Engineer: The target is a dinitrogenase iron-molybdenum cofactor biosynthesis protein from the Terrabacteria group, and the site is a mostly helical surface with adjoining strands and loops. The binder is a nanobody, numbered sequentially rather than by an antibody scheme.

Target: MRIAIPVQNNTKDTKVSTSFGRSPYFLIFDIKENVTQYIVNTAKDAQGGAGIKASQIIIDNKADVVITPQCGNNAYEVLKEAGIEVLESKGDIVEKNIIYYQNQKLNSLTDVHAGFHGAK

Starting binder: EVQLVESGGGLVQAGGSLRLSCVASGISLSNLIMAWYRQPPGNERDWVATIFDEYSDEADSVKGRFTVSRDNAKNTLYLQMNSLEPEDTATYYCWDVARKIWGQGTLVTVSS

Structure prediction before any mutation:
């Protein structure tokens, strides 16, 4: 099980980023191996389609779950089509969100925001 | 071989307190996701609390009364149970979330 979270920094004290497609990094946590990786989000500087490009980065890093405060409609659809679960984060503490996931306390991100890349 | 051994259970009056311990061997608890579950008589195991690093969450039924913590130097997971109620009567288990390993359990009986 690999969990992806948009994060502000690549340090242990990092916080959940409020932006999915333009977050500076993605944190990838492998629960079984208990290993954390930080991936530079090269989509953050995209002229357009940052959410879709960020979604491809998530897919390429073999995430099973994304925990994020928000994501755009097209990014959400790309992730869902790839079989990746998209859950709404609660607060900005990475470790608490991972706990919430393990305890089935996170809701699906059903209210997708058109503002991330326009209307869908 | 990884083993988890719970202790600290017993009989206690309603309103009382207990602290359960779970000693790990064969693995360091440092930076692991660990949990407490409980099994009331005749029922399935219910989640109680989870800890990851310095952060935790508790089931609504025990929130504010139970606190999960960890002592990495002693390789021990704790559950502090305060304001105990008869409904808290159960066998309590510690759980390694990633490896899916249970301890043997420790019985807590809360009398009215």

Analyst: Every structure and binding effect here is computed, not measured. At the start, the binder's CDR2 lays F52 against target F29, E95, I98 and I99, and Y55 against target I93, E95 and K96. CDR1, CDR3 and framework W47 add contacts.

Engineer: Should I worry that I51M might wreck binding?

Analyst: Yes, predicted binding is far worse than at the start. Binder I51 only grazes target I99, so its contacts don't explain why the mutant has no reliable pose.

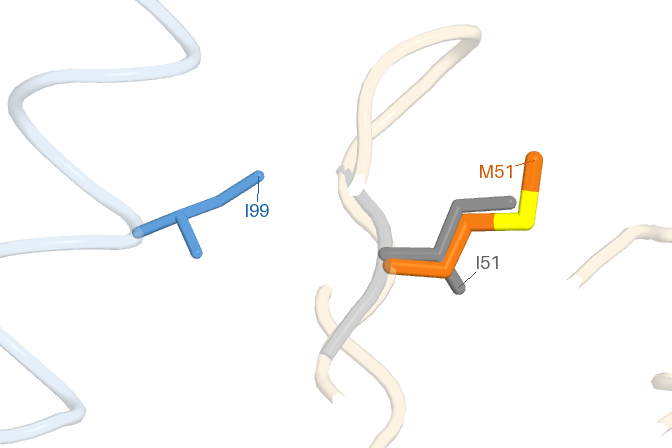
I51M laid onto the earlier pose near target I99, with the old side chain gray, the new orange and the target blue. Throughout, dashed lines are the polar contacts of just the one model drawn; the discussion ignores those that don't recur across predictions.

Engineer: Is D57V/V97T predicted to bind more strongly?

Analyst: Yes, far more strongly by prediction, making it the running best. Binder D57 touched target Y100 and formed a salt bridge with K105, whereas V57 nestles against target K96, I99 and Y100. That largely nonpolar patch probably suits valine. However, V97T also loosens contact with target Q102, so neither mutation gets sole credit.

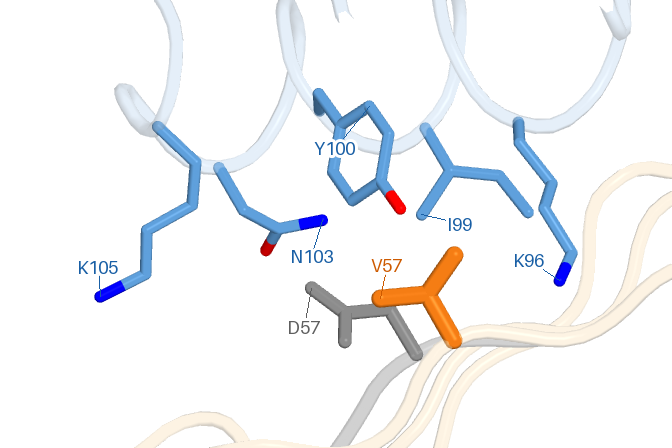
D57V with target K96, I99, Y100, N103 and K105.

Engineer: What is the expected effect of adding I33V/S56R?

Analyst: It should diminish binding greatly. Binder I33 rested on target F29 and Q102, while S56 skimmed target K96 and I99. No convincing pose remains; perhaps valine is too short, or arginine is repelled by target K96.

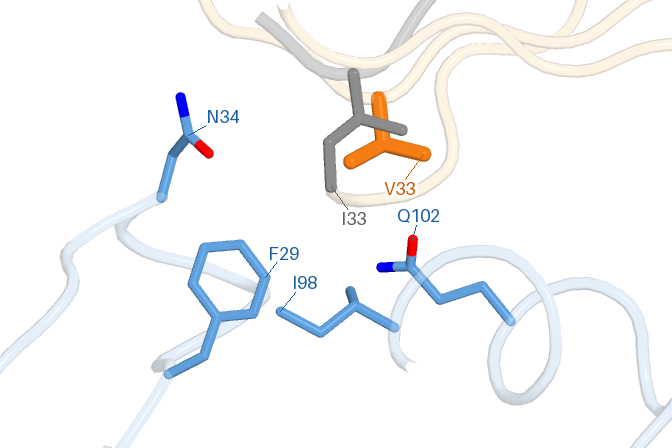
I33V with target F29, N34, I98 and Q102.

Engineer: Is T97A/A98F harmful or helpful?

Analyst: Harmful, in the prediction. Binder residue 97 loses its faint touch on target Q102, and 98 trades light contact with target I31 and K32 for packing against N34. That polar residue may be a poor partner for phenylalanine.

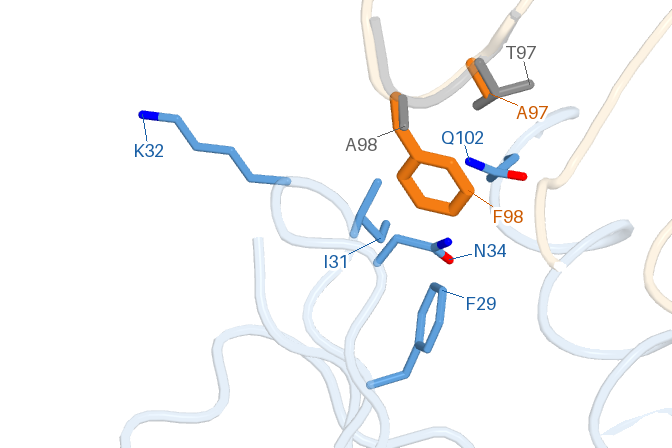
T97A/A98F with target I31, K32, N34 and Q102.

Engineer: Does I33M make a weaker binder?

Analyst: A stronger one is predicted, and it becomes the running best. Binder M33 keeps target F29 and Q102 and adds I98, although binder N31 loses a backbone hydrogen bond to target N34. The longer, flexible chain plausibly fits this hydrophobic surface better.

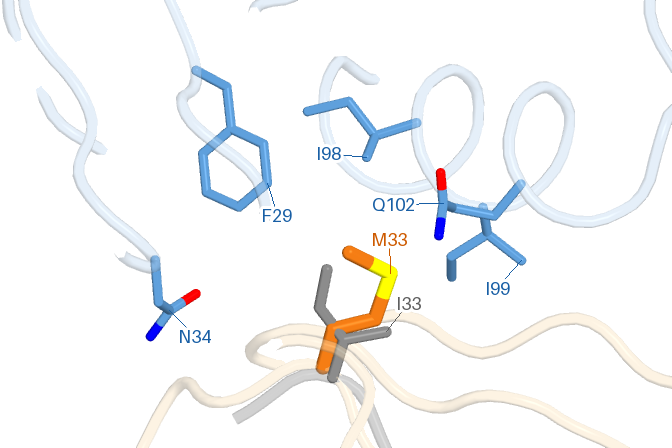
I33M with target F29, I98 and Q102.

Engineer: Could F52D/V57T ruin binding?

Analyst: Yes, it is predicted to worsen sharply, with no dependable pose. Binder F52 and V57 covered target F29, I98, I99 and Y100 between them. Polar replacements likely suit that surface poorly, especially an aspartate near target E95.

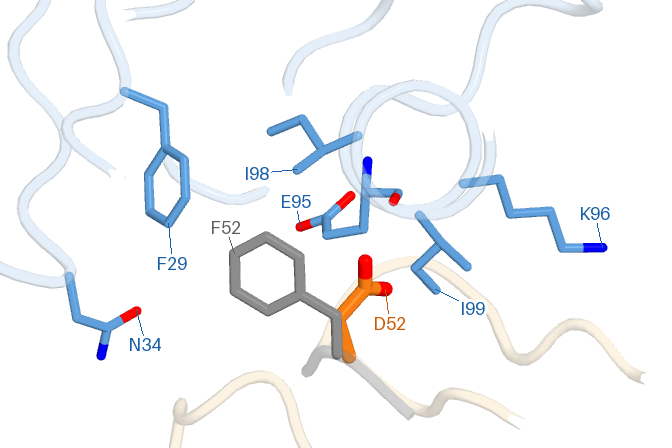
F52D laid onto the earlier pose, with target F29, E95, I98 and I99.

Engineer: Does T50V bind more strongly?

Analyst: No, modelled binding is much weaker. Binder T50 leaned on target I99, and the mutant cannot be placed with confidence. Valine is similar in size, so the hydroxyl may matter, but the running best's contacts don't show why.

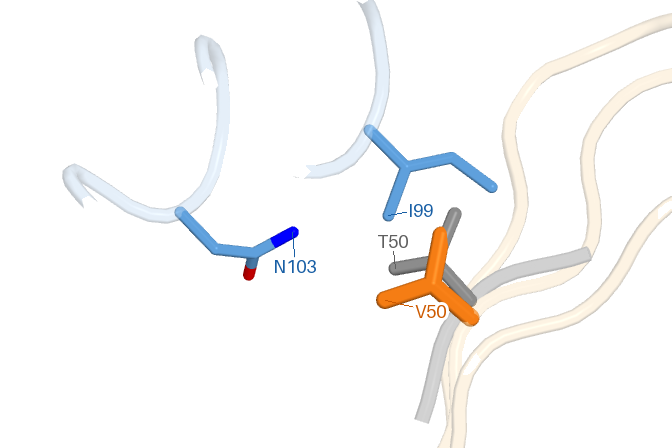
T50V with target I99 and N103.

Engineer: Briefly, what should A98L do?

Analyst: It is expected to diminish binding. Alanine brushed target I31, K32 and N34. Leucine presses on K32, but binder M33 loses target F29 and I98, and binder D53 stops packing against target E95. Bulk here may disturb packing elsewhere.

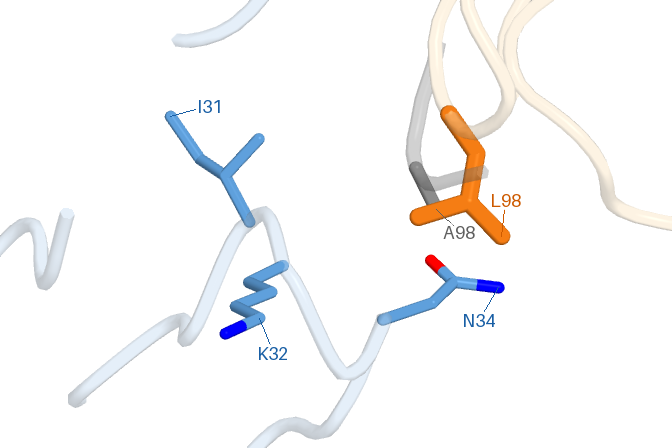
A98L with target I31, K32 and N34.

Engineer: Does F52M/A98S help or harm the complex?

Analyst: Neither; it is computed as roughly neutral and isn't kept. Binder M52 retains phenylalanine's partners, suggesting another large hydrophobe can serve. Binder S98 hydrogen-bonds to target I31's backbone and binder N31 regains its bond to target N34, while binder M33 loses target I98.

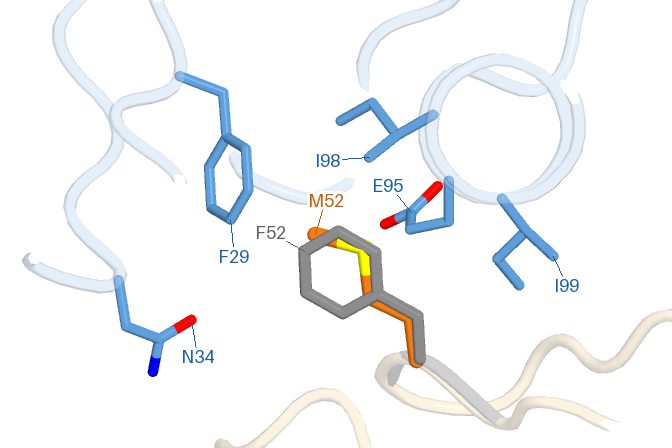
F52M with target F29, E95, I98 and I99.

Engineer: Does N31D/Y55L weaken the binder?

Analyst: Yes, greatly, by prediction. Binder D31 gains a backbone hydrogen bond to target N34, but L55 keeps only target E95, losing I93 and K96. Leucine probably cannot span what the ring covered, though the new charge could also contribute.

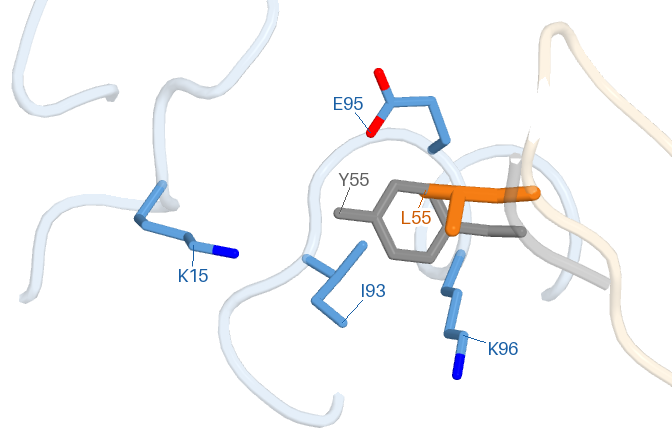
Y55L with target I93, E95 and K96.

Engineer: Is F52Y/Y55F cause for concern?

Analyst: Yes, predicted binding falls steeply. Both rings keep their partners, and binder D53 merely stops packing against target E95, so contacts explain little. A hydroxyl may be unwelcome at 52, needed at 55, or both.

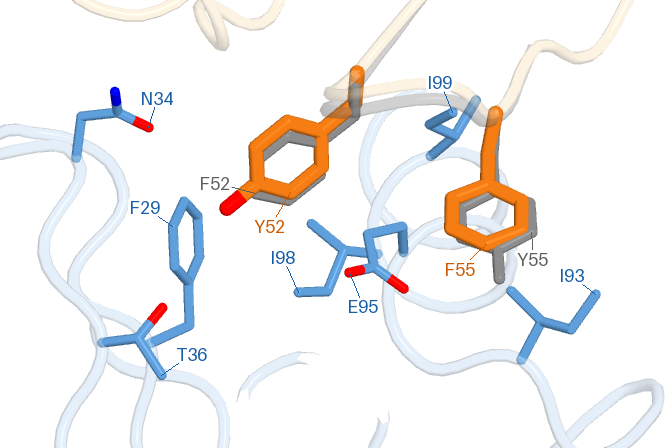
F52Y/Y55F with target F29, I93, E95, I98 and I99.

Engineer: Is F52H/D53Y predicted to bind more tightly?

Analyst: No, weaker binding is expected. Binder H52 hydrogen-bonds to target N34 but loses E95 and I98. Binder Y53 gives up aspartate's salt bridge to target K12 and hardly reaches E95. New hydrogen bonds elsewhere apparently don't repay the lost contacts.

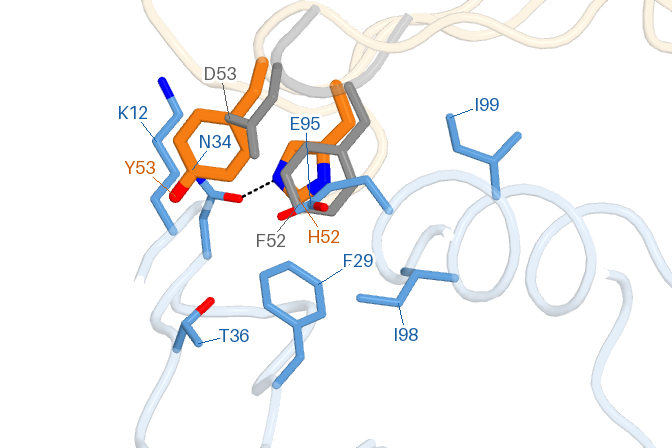
F52H/D53Y with target K12, F29, N34, E95 and I98.

Engineer: What effect is expected from T50N/A98N?

Analyst: A large predicted loss. The binder adopts a different pose: its residue 50 leaves target I99 to hydrogen-bond with N34 and Q102, and its residue 98 shifts from around target I31 to graze K12 and T36. The new polar contacts seem a poor substitute for the earlier fit.

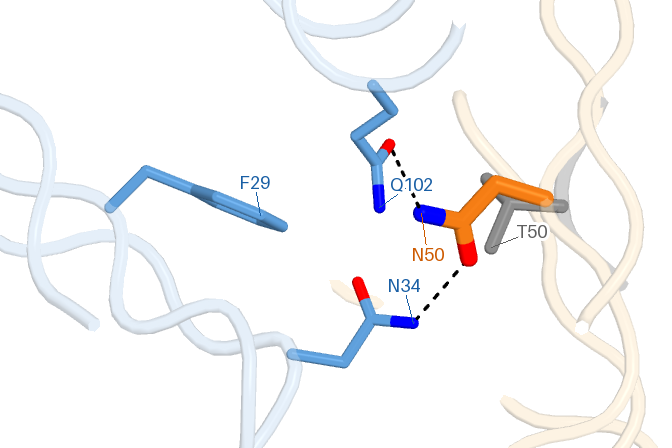
T50N with target F29, N34 and Q102, the old binder laid onto the new pose.

Engineer: Is M33F/T97A helpful or harmful?

Analyst: Very harmful, as modelled. Binder F33 keeps target I98 and Q102 but loses F29, and binder A97 no longer brushes target I31. A rigid ring may fit worse than methionine, though T97A could share the blame.

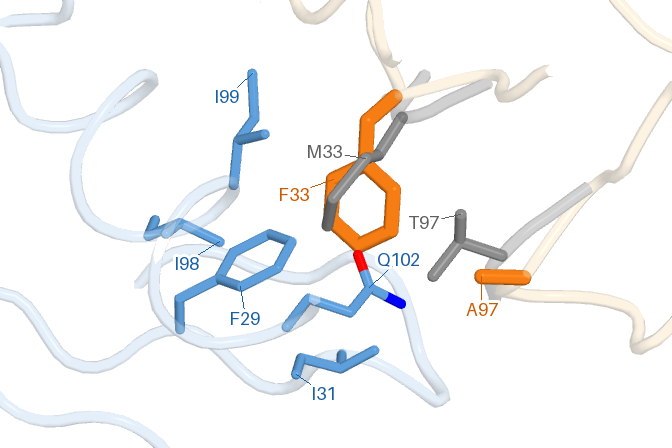
M33F/T97A with target F29, I31, I98 and Q102.

Engineer: Is N31T/D53Y a weaker binder?

Analyst: No, about equivalent by prediction, so the running best stands. Binder T31 gains a backbone hydrogen bond to target N34, and Y53 replaces the salt bridge to target K12 with packing. Gains and losses may cancel.

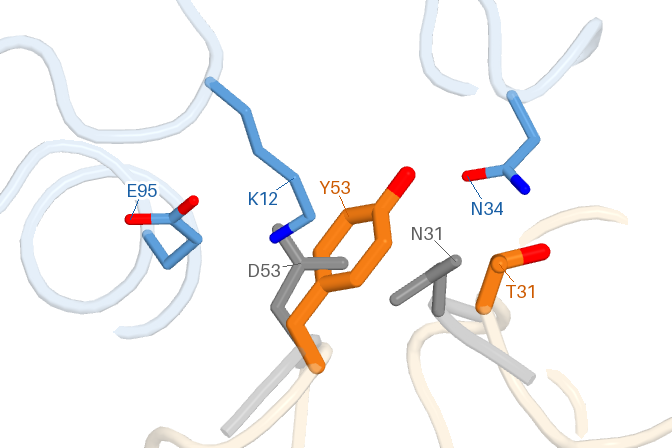
N31T/D53Y with target K12, N34 and E95.

Engineer: Should I worry about F52G/Y55L?

Analyst: Yes, binding is predicted to be far worse. Binder G52 loses target F29 and I98 and scarcely meets E95 and I99. Binder L55 loses target I93, despite gaining a backbone hydrogen bond to E95. Removing both rings probably leaves the hydrophobic surface poorly covered.

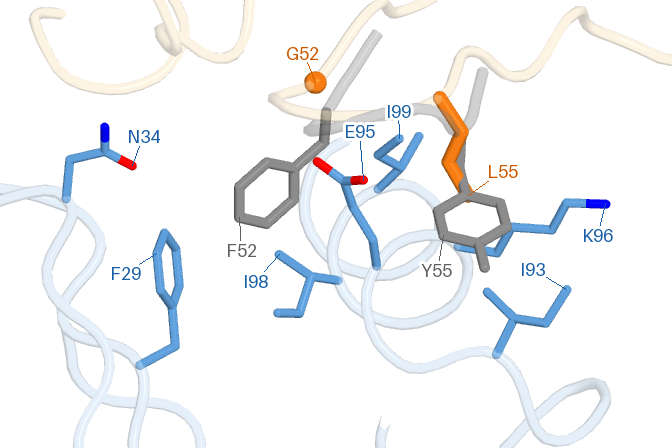
F52G/Y55L with target F29, I93, E95, I98 and I99.

Engineer: Does S28N/D53R bind more strongly?

Analyst: Yes, predicted binding improves, and it becomes the running best. Binder D53 paired with target K12 but sat beside the like-charged E95. R53 instead forms a salt bridge with target E95 and a hydrogen bond with T36. Elsewhere, binder Y37 bonds to target N103 and CDR3 packs more closely, while binder M33 loses target I98. Residue 28 makes no lasting contact either way, so D53R is the likelier cause, though it isn't tested alone.

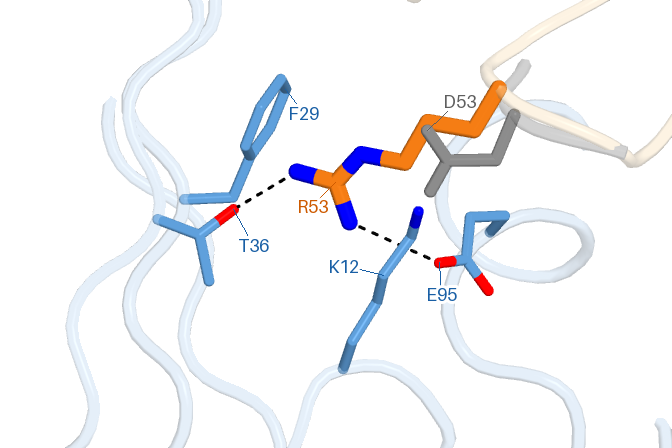
D53R with target K12, F29, T36 and E95.

Engineer: Which design is best overall?

Analyst: The one carrying S28N/I33M/D53R/D57V/V97T, predicted to bind far better than the start, with a confidently modelled interface.

Final binder: EVQLVESGGGLVQAGGSLRLSCVASGINLSNLMMAWYRQPPGNERDWVATIFREYSVEADSVKGRFTVSRDNAKNTLYLQMNSLEPEDTATYYCWDTARKIWGQGTLVTVSS

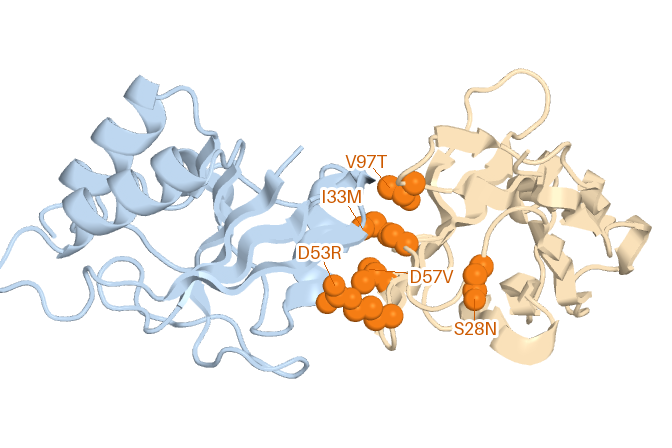
The final complex, with the target pale blue, the binder pale orange and the mutated side chains as orange spheres.

Engineer: So what does this target want from a binder?

Analyst: The predictions favor hydrophobic cover over target F29, I93, I98, I99 and Y100. On the binder, that means flexible methionine at 33, a large nonpolar residue such as phenylalanine at 52, tyrosine at 55 and valine at 57. Around that core, they favor arginine at 53 facing target E95, and framework Y37 and W47 hydrogen-bonding to target N103.

They also favor keeping binder T50, I51 and T97, with a small residue at 98. They disfavor polar or tiny side chains at 52, leucine at 55 and bulk at 98. Many of these preferences rest on paired mutations, so the clearest evidence is for the positions changed alone: 33, 50, 51 and 98.